The target is a GAF domain-containing protein from Pseudomonadota.

Target sequence: MSTLLCKVMAFQPQEGDFLMIAGVGWKPGYVGHARAGADLESPAGFAFQTRRAVISNHLQAEARFRTPRILADHNVKRAINVVLLVADEPYGVLEVDSPLDGRFTEADLAFMRPLPIS

Starting antibody Fv, with its heavy chain (HC) and light chain (LC) each numbered sequentially: VH: EVQLVESGGSVVQPGRALRLSCAASGITSSDPGMYWVRQAPGKGLEWLGVIFFVGGLKYYADSVKGRFTISRDNSKNTLYLQMNSLRIEDTAVYYCAKDYGGYSPSYGDLGVWGQGTTVTVSS VL: QSVLTQPRSVSGSPGQSVTISCTGTSSDVDDSEYVSWYQQHPGKAPKFMIYDNSNRPSGVPDRFSGSKSGNTASLIISGLQAEDEADYYCSSASPRTALVFGGGTQLTVL

Predicted structure:
């Protein structure tokens, strides 16, 4: 199995939170069911609300955000969160995670942007 | 083009309330949110708060939390600042602002500002 | 992190370069934190000058440049002109405070 994990967190307007609608590398029971807050206290919430990507290279020492429990459950050490836009409207967040030491950079953001749907 | 015009500034006594308006034109539906910023005479810029359009989340500076409320009327493209329990130190020019809209990401990049409206709190 | 420190004032002569610093507190500026800069002439609204540490909006002369190293962002103004005499503010988006401005720097062109 690849050492990278990824997921799509879709914003749920009625509930005001995220639902994990897609993902690779997560234990059974998360995709389609896991939920997370969409406020500024989470990396995904911040990326979603502000449209600014969040690079978290030291999750065990992260002071900016509350680290989601799902990441600890998978020994995730670093992550990138990038907003997903559909027709220029915020839809959700794409997240890439790694349990390995290393460093995500702004150059990695170019590989995470979805291609436009014409 | 995006234009922001503040109004509602006046001279009021301490303890009173005042509502400021920010009329916005040229705004697109994809903008993340709008901001209020003030500047006391001879002082620097002070962020007061933001309203995010998706989910309606609002965040305020500690200096005004509990006294000021941001709201928006989407049907009129108008942002409001309700100021209660006004104090002499609230005397300032009040600006509304919007993210730089021609490039993403844009949060915190206040590319569009109104001309300001002046609030004077004096007894 | 809720404080951005700027020098109270700086000065320079026409044609010279000046640098205005903006330093964050003990909370380090991570790769995801970005600084913007604003110019304000007396009686006017602030003008957006630099975003994402070093990018210029359309219409801003290339003699204005920005950089960031560690906890310190810098606005560099080369080829000073009399019209550059103004107040300059840095700002940073922070998850804890959403947005914070520095205290401002008065630039005098002598």
């Amino acid at each position: 199995m690849s050492t990278l994990l990824c997921k799509v967190m879709a914003f749920q307007p009625q509930e005001g939170d995220f639902l994990m609608i897609a993902g690779v590398g997560w234990k059974p029971g998360y995709v389609g069911h896991a939920r997370a807050g969409a406020d500024l206290e989470s990396p995904a919430g911040f990326a979603f609300q502000t449209r600014r990507a969040v690079i978290s290279n030291h999750l065990q020492a992260e002071a900016r955000f509350r680290t989601p429990r799902i990441l600890a459950d998978h020994n995730v050490k670093r992550a990138i969160n990038v907003v997903l836009l559909v027709a220029d409207e915020p839809y959700g967040v794409l997240e890439v995670d790694s349990p390995l030491d290393g460093r995500f950079t702004e150059a990695d953001l170019a590989f995470m942007r979805p291609l436009p749907i014409s | 083009e995006v234009q922001l015009v503040e109004s509602g500034g006046s001279v009021v006594q301490p303890g009173r309330a005042l509502r400021l308006s920010c009329a916005a034109s040229g705004i697109t539906s994809s903008d993340p949110g709008m901001y209020w910023v003030r500047q006391a005479p001879g002082k620097g810029l002070e962020w007061l708060g933001v309203i995010f359009f998706v989910g309606g989340l609002k965040y305020y500076a500690d200096s005004v939390k509990g006294r000021f409320t941001i709201s928006r009327d989407n049907s009129k493209n108008t942002l409001y600042l309700q100021m209660n329990s006004l104090r002499i130190e609230d005397t300032a020019v009040y600006y509304c602002a919007k993210d730089y809209g021609g490039y993403s990401p844009s949060y915190g990049d206040l590319g569009v500002w109104g001309q300001g409206t002046t609030v004077t709190v004096s007894s | 992190q809720s404080v951005l420190t700027q020098p109270r004032s700086v000065s320079g002569s026409p044609g010279q370069s000046v640098t205005i610093s903006c330093t964050g507190t003990s909370s380090d500026v991570d790769d995801s934190e970005y600084v913007s800069w604003y110019q304000q002439h007396p009686g006017k609204a602030p003008k957006f000058m630099i975003y994402d540490n070093s990018n210029r909006p359309s219409g801003v002369p290339d003699r204005f440049s920005g950089s960031k190293s560690g906890n310190t962002a810098s606005l560099i103004i080369s080829g000073l002109q009399a019209e550059d005499e103004a107040d300059y503010y840095c700002s940073s988006a922070s998850p804890r405070t959403a947005l914070v401005f520095g205290g401002g720097t008065q630039l005098t062109v002598l």

All structures and binding effects described here are predicted by computation, not measured in a laboratory.

Q: What does LC D31H/P95K do to the starting design?

A: Predicted binding is essentially unchanged. In CDR-L1, Asp31 gives up a salt bridge with target Arg103, and histidine rests against target Arg64 instead. In CDR-L3, Pro95 lies against target Phe46 and Phe65, whereas lysine finds no lasting partner. Nearby, LC Arg96 trades a hydrogen bond to the target's Ala63 backbone for a salt bridge with its Glu41, and LC Thr97 meets target Leu40. Gains and losses may cancel, and the starting design stays.

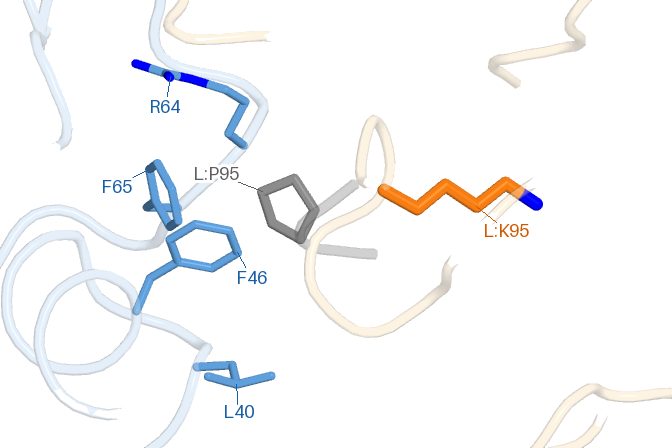
LC P95K with target Leu40, Phe46, Arg64 and Phe65, showing the old side chain in gray, the new in orange and the target in blue. Only one of the repeated predictions is pictured each time, with dashes for its possible hydrogen bonds; the description keeps to bonds found in a majority of the models.

Q: What happens when HC Y59F removes a hydroxyl from CDR-H2?

A: The variant is expected to be a much weaker binder. Tyr59 sits against target Leu40 and hydrogen-bonds to that loop residue's backbone. With phenylalanine, the antibody can no longer be placed reliably on the target. Since the ring remains, the hydroxyl's bond is probably an important anchor, and Tyr59 is retained.

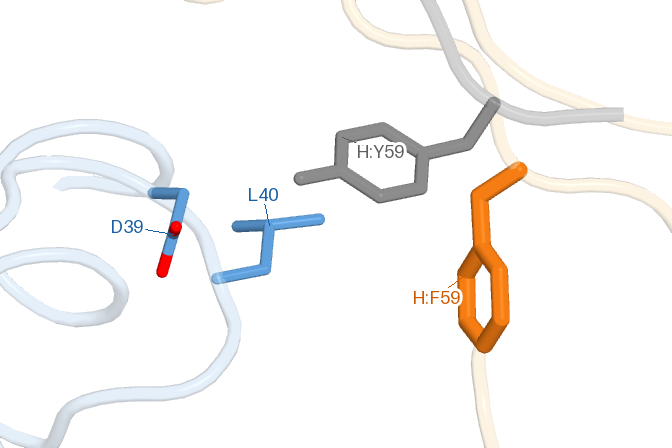
HC Y59F beside target Asp39 and Leu40.

Q: How does LC D31I/S94L fare?

A: Affinity is expected to stay about the same. Isoleucine loses Asp31's salt bridge with target Arg103 and makes no steady contact in its place. Position 94, in CDR-L3, only grazes target Phe46 as either serine or leucine. The bridge appears dispensable here, and the starting design remains the best design so far.

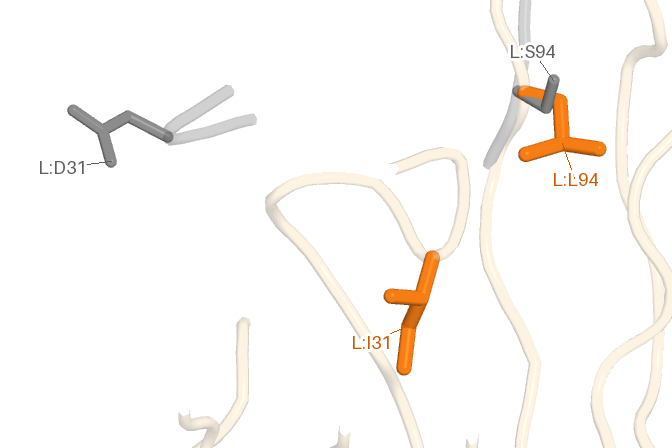
LC D31I/S94L, with the old binder overlaid on the new pose and no target residue close enough to draw.

Q: What about HC Y103E/LC E33F, in CDR-H3 and CDR-L1?

A: This pair is predicted to improve binding, and it becomes the best design so far. Neither position holds a steady target contact before or after. Elsewhere, HC Ser30 slips away from target Asp88 and HC Phe52 from target Thr50, so the contacts do not explain the gain. Loop shape or charge distribution may be involved, but neither mutation can be credited alone.

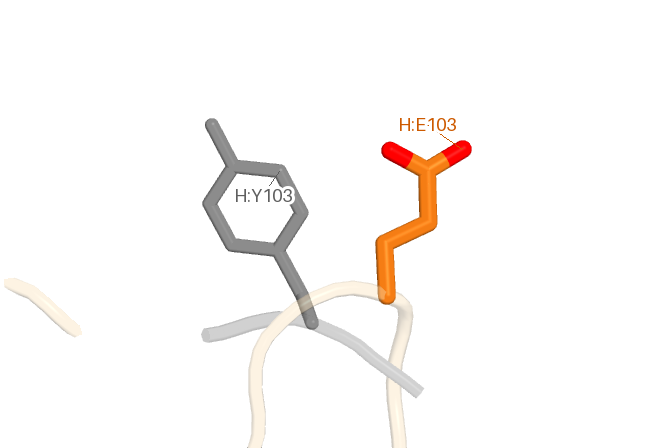
HC Y103E, with no target residue near enough to show.

Q: With that pair in place, what follows from HC Y107D/LC D31S?

A: Predicted binding is sharply reduced, and the pair is dropped. Tyr107, in CDR-H3, lies against target Thr50 while its backbone hydrogen-bonds to the Thr50 backbone and to target Arg52. LC Asp31 touches target Ile55 and pairs with target Arg103. The variant has no dependable binding pose. Because position 31 has tolerated other substitutions, suspicion falls on exchanging the aromatic ring for a small charged group, though this step does not isolate it.

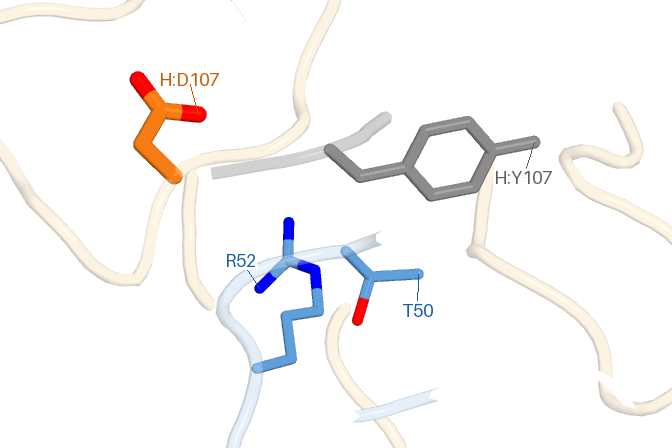
HC Y107D laid onto the earlier design's pose, with target Thr50 and Arg52.

Q: What is the effect of HC P105E, also in CDR-H3?

A: It is expected to reduce affinity, so proline stays. Pro105 just brushes target Arg51. Glutamate brushes both Arg51 and Arg52 but forms a salt bridge with neither. An opposite charge nearby is evidently not enough, and losing proline's rigidity may loosen the loop.

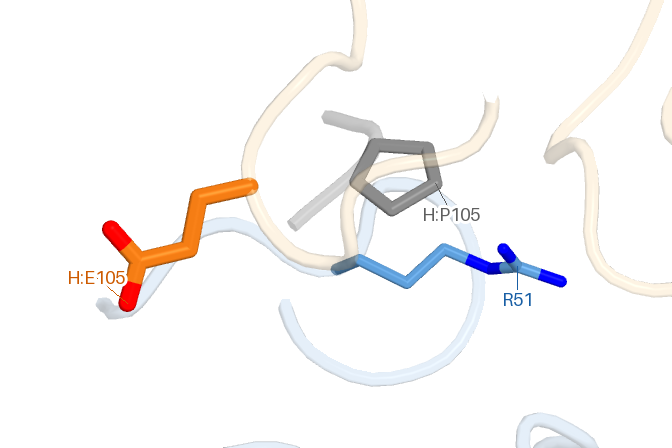
HC P105E near target Arg51, with the old binder overlaid on the new pose.

Q: Where does LC Y34R/D52E lead?

A: Predicted binding is about level, and the pair is not adopted. Tyr34, in CDR-L1, touches target Arg52 and hydrogen-bonds to target Glu106; arginine keeps only the Glu106 link, now as a salt bridge. In CDR-L2, glutamate preserves Asp52's bridge to target Arg52. HC Val54 and LC Asp30 gain hydrogen bonds to target Gln49 and Asn57, respectively, but Asp30 also nears the like-charged target Glu62, and LC Ser32 loses its bond to target Arg64. These polar exchanges seem to balance.

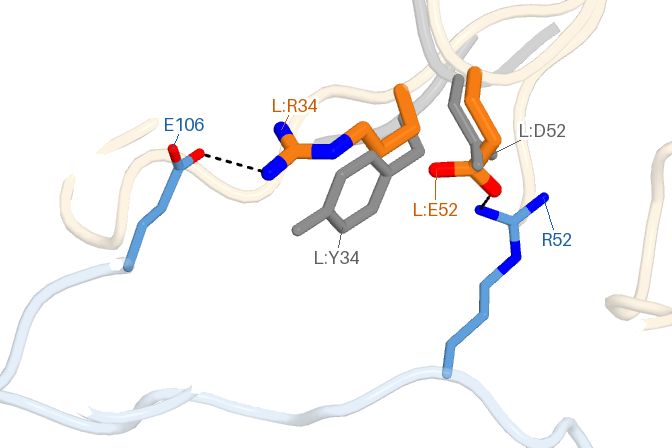
LC Y34R/D52E with target Arg52 and Glu106.

Q: What comes of introducing tyrosines with HC F52Y/LC D31Y?

A: The pair is predicted to impair binding severely and is set aside. HC Phe52, in CDR-H2, nestles against target Leu40 and Gln49, while LC Asp31 contacts target Ile55 and Arg103. No trustworthy pose emerges after the change. A hydroxyl on Phe52 might be crowded or lack a hydrogen-bond partner, although the bulk added at LC position 31 could also contribute.

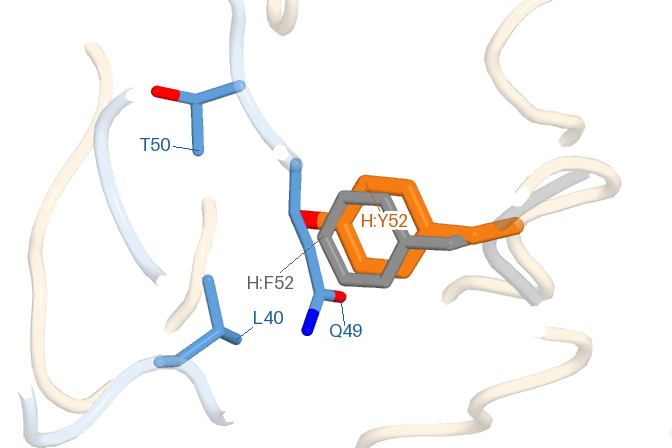
HC F52Y with target Leu40, Gln49 and Thr50.

Q: How does HC P32I, in CDR-H1, compare?

A: It is expected to enhance affinity and is carried into the best design so far. Isoleucine rests against target Arg51, as proline does. Around it, HC Ser30 regains target Asp88, HC Val54 forms a backbone hydrogen bond to target Gln49, and LC Asp30 meets target Ser56, though LC Ser32 loses its bond to target Arg64. A branched hydrocarbon may suit the nonpolar stem of Arg51 while freeing the backbone from proline's constraint.

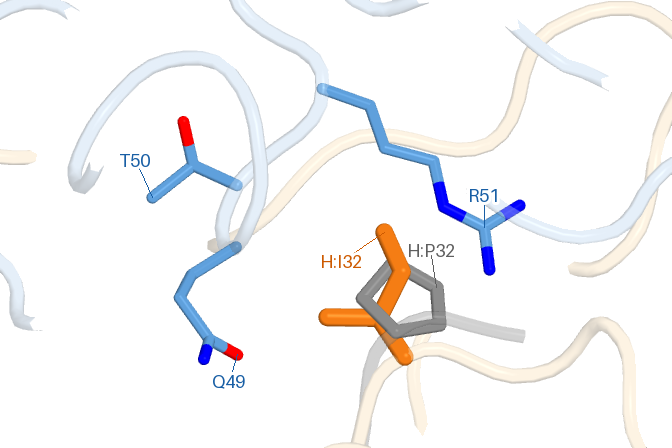
HC P32I with target Gln49, Thr50 and Arg51.

Q: And HC F52Y/LC Y34R on this background?

A: This is expected to be a far weaker binder, and both mutations are discarded. Beforehand, HC Phe52 contacts target Leu40, Gln49 and Thr50, and LC Tyr34 contacts target Arg52 and Glu106. Afterwards, the pose is too uncertain to read. Y34R was tolerated alongside LC D52E, while both pairs containing F52Y fare badly. That points to the extra hydroxyl, although F52Y is never tested alone.

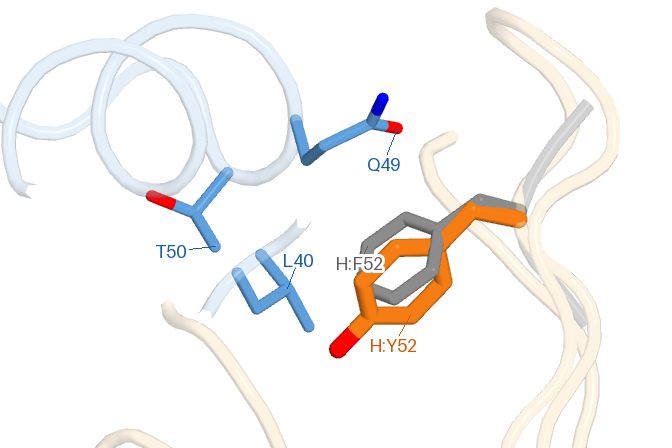
HC F52Y beside target Leu40, Gln49 and Thr50.

Q: What does HC G101I do within CDR-H3?

A: Predicted binding is reduced, so glycine is kept. Neither residue has a lasting contact with the target, yet LC Asp30 loses its hold on target Ser56 and Asn57, including a hydrogen bond to the Asn57 backbone. Glycine may permit a turn or a close fit that isoleucine disturbs, with effects reaching the other chain.

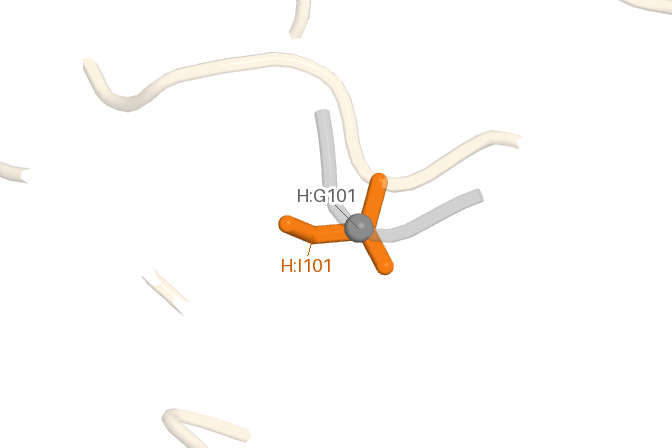
HC G101I, with no target residue within drawing range.

Q: What is the result of HC S29E/LC S94T?

A: The pair is predicted to impair binding and is left behind. Ser29, in CDR-H1, hydrogen-bonds to Glu89 on a target strand. Glutamate loses that bond and makes only glancing contact, plausibly because the acids repel. LC position 94 still just skims target Phe46, and LC Asp30 again leaves target Ser56 and Asn57. S29E is the likelier cause, but it is not isolated.

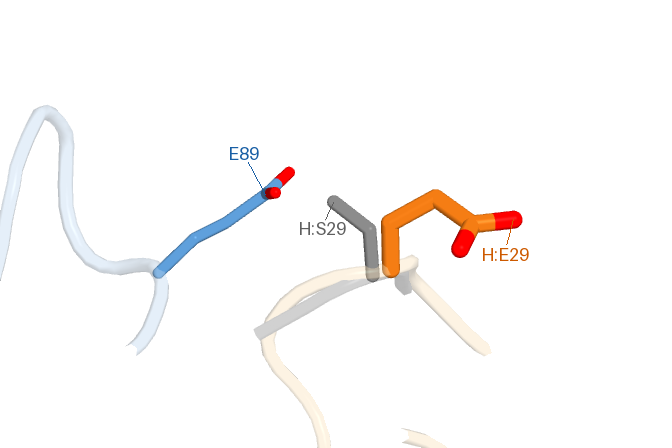
HC S29E with target Glu89.

Q: What happens with HC Y107F/D109N in CDR-H3?

A: Predicted binding is improved, making this the best design so far. Phenylalanine keeps tyrosine's contact with target Thr50 and its backbone hydrogen bonds to Thr50 and Arg52, so the hydroxyl seems unnecessary. Asparagine turns Asp109's salt bridge with target Arg52 into a hydrogen bond. LC Asp30 also reaches target His58, and LC Ser32 bonds to target Glu106. Since LC Asp52 already pairs with that arginine, a neutral partner may suffice and be cheaper to bury. The two mutations' shares cannot be separated.

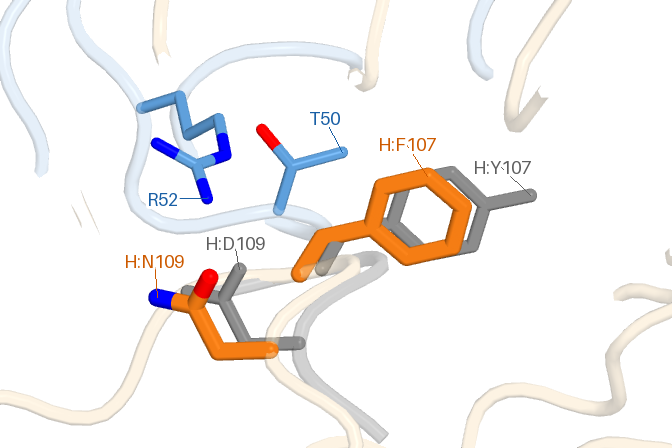
HC Y107F/D109N with target Thr50 and Arg52.

Q: How does HC G55S/K58I play out in CDR-H2?

A: Little change in affinity is expected, and the pair is not kept. Serine adds a hydrogen bond to target Gln49 where glycine has no steady contact, but HC Val54 loses its backbone bond to Gln49 and HC Leu57 moves off it. Position 58 engages the target as neither lysine nor isoleucine. The new bond appears merely to replace existing interactions.

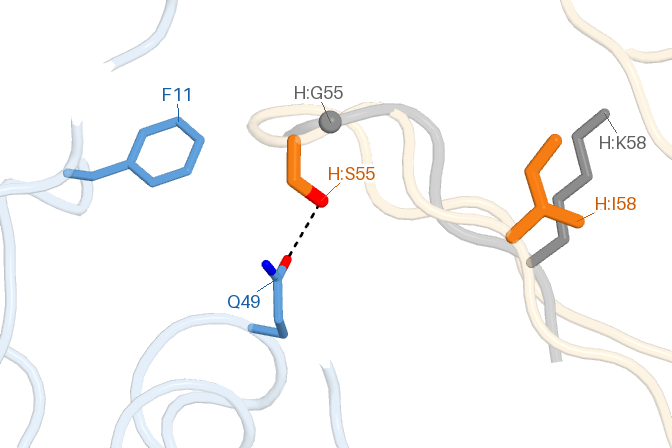
HC G55S/K58I with target Phe11 and Gln49.

Q: What if HC I32P now restores the original residue?

A: It is expected to reduce affinity greatly, so isoleucine remains. Proline still touches target Arg51, and LC Tyr34 gains contact with target Arg52. However, HC Ser30 loses target Asp88, while LC Asp28 and Asp30 lose close contact with target Arg64 and Ser56, respectively. This mirrors the forward mutation and suggests that position 32 influences how the whole antibody sits.

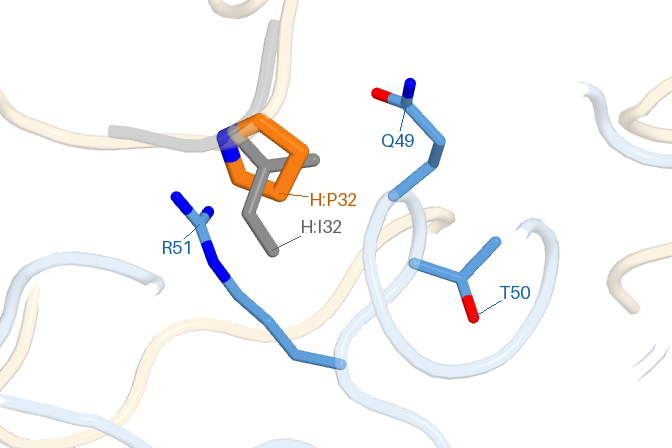
HC I32P with target Gln49, Thr50 and Arg51.

Q: What do the alanines of HC G33A/V54A do?

A: The variant is expected to be a weaker binder and is not adopted. Val54, in CDR-H2, touches target Phe11 and Phe48 and makes a backbone hydrogen bond to target Gln49; alanine keeps only Phe48. Position 33, in CDR-H1, has no steady contact either way. LC Tyr34 gains target Arg52, but LC Asp28, Val29 and Asp30 lose contact with target Arg64, His58 and Ser56, respectively. Alanine probably underfills the aromatic patch, though G33A may share responsibility.

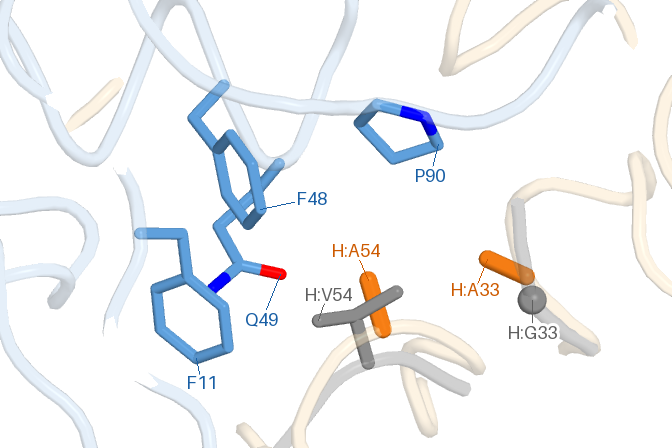
HC G33A/V54A with target Phe11, Phe48, Gln49 and Pro90.

The best design overall carries HC P32I/Y103E/Y107F/D109N and LC E33F. It has a confidently modelled interface and is expected to be a much stronger binder than the starting design.

Final sequence: VH: EVQLVESGGSVVQPGRALRLSCAASGITSSDIGMYWVRQAPGKGLEWLGVIFFVGGLKYYADSVKGRFTISRDNSKNTLYLQMNSLRIEDTAVYYCAKDYGGESPSFGNLGVWGQGTTVTVSS VL: QSVLTQPRSVSGSPGQSVTISCTGTSSDVDDSFYVSWYQQHPGKAPKFMIYDNSNRPSGVPDRFSGSKSGNTASLIISGLQAEDEADYYCSSASPRTALVFGGGTQLTVL

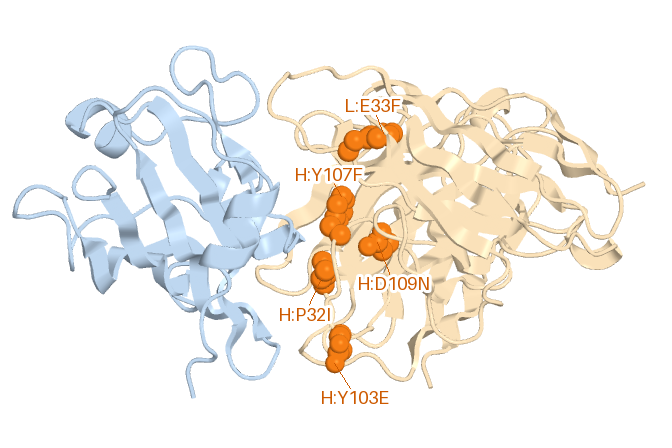
The final complex, with the target in pale blue, the binder in pale orange and side chains that differ from the start as orange spheres.

Q: What does this target want from a binder?

A: The predictions favor a close, largely nonpolar fit around target Leu40 and the helical Phe48 to Thr50. That means phenylalanine at HC 52, valine at HC 54 against target Phe11 and Phe48, and an aromatic ring at HC 107 against target Thr50. HC Tyr59 needs its hydroxyl for the target's Leu40 backbone. Target Arg51 is best met by isoleucine at HC 32, and target Arg52 by an acid at LC 52, with neutral asparagine serving at HC 109. Hydrogen-bond donors suit the target's acids: HC Ser29 for Glu89, and LC Ser32 and Tyr34 for Glu106. The CDR-L1 aspartates meet target Arg64, with LC Asp30 also holding target Ser56 to His58. HC Glu103 and LC Phe33 are favored as a pair, for reasons the contacts do not reveal.

On the HC, the predictions argue against phenylalanine at 59, proline at 32, isoleucine at 101 and glutamate at 105. Less certainly, because they appear only in pairs, they also disfavor tyrosine at 52, aspartate at 107, glutamate at 29 and alanine at 54.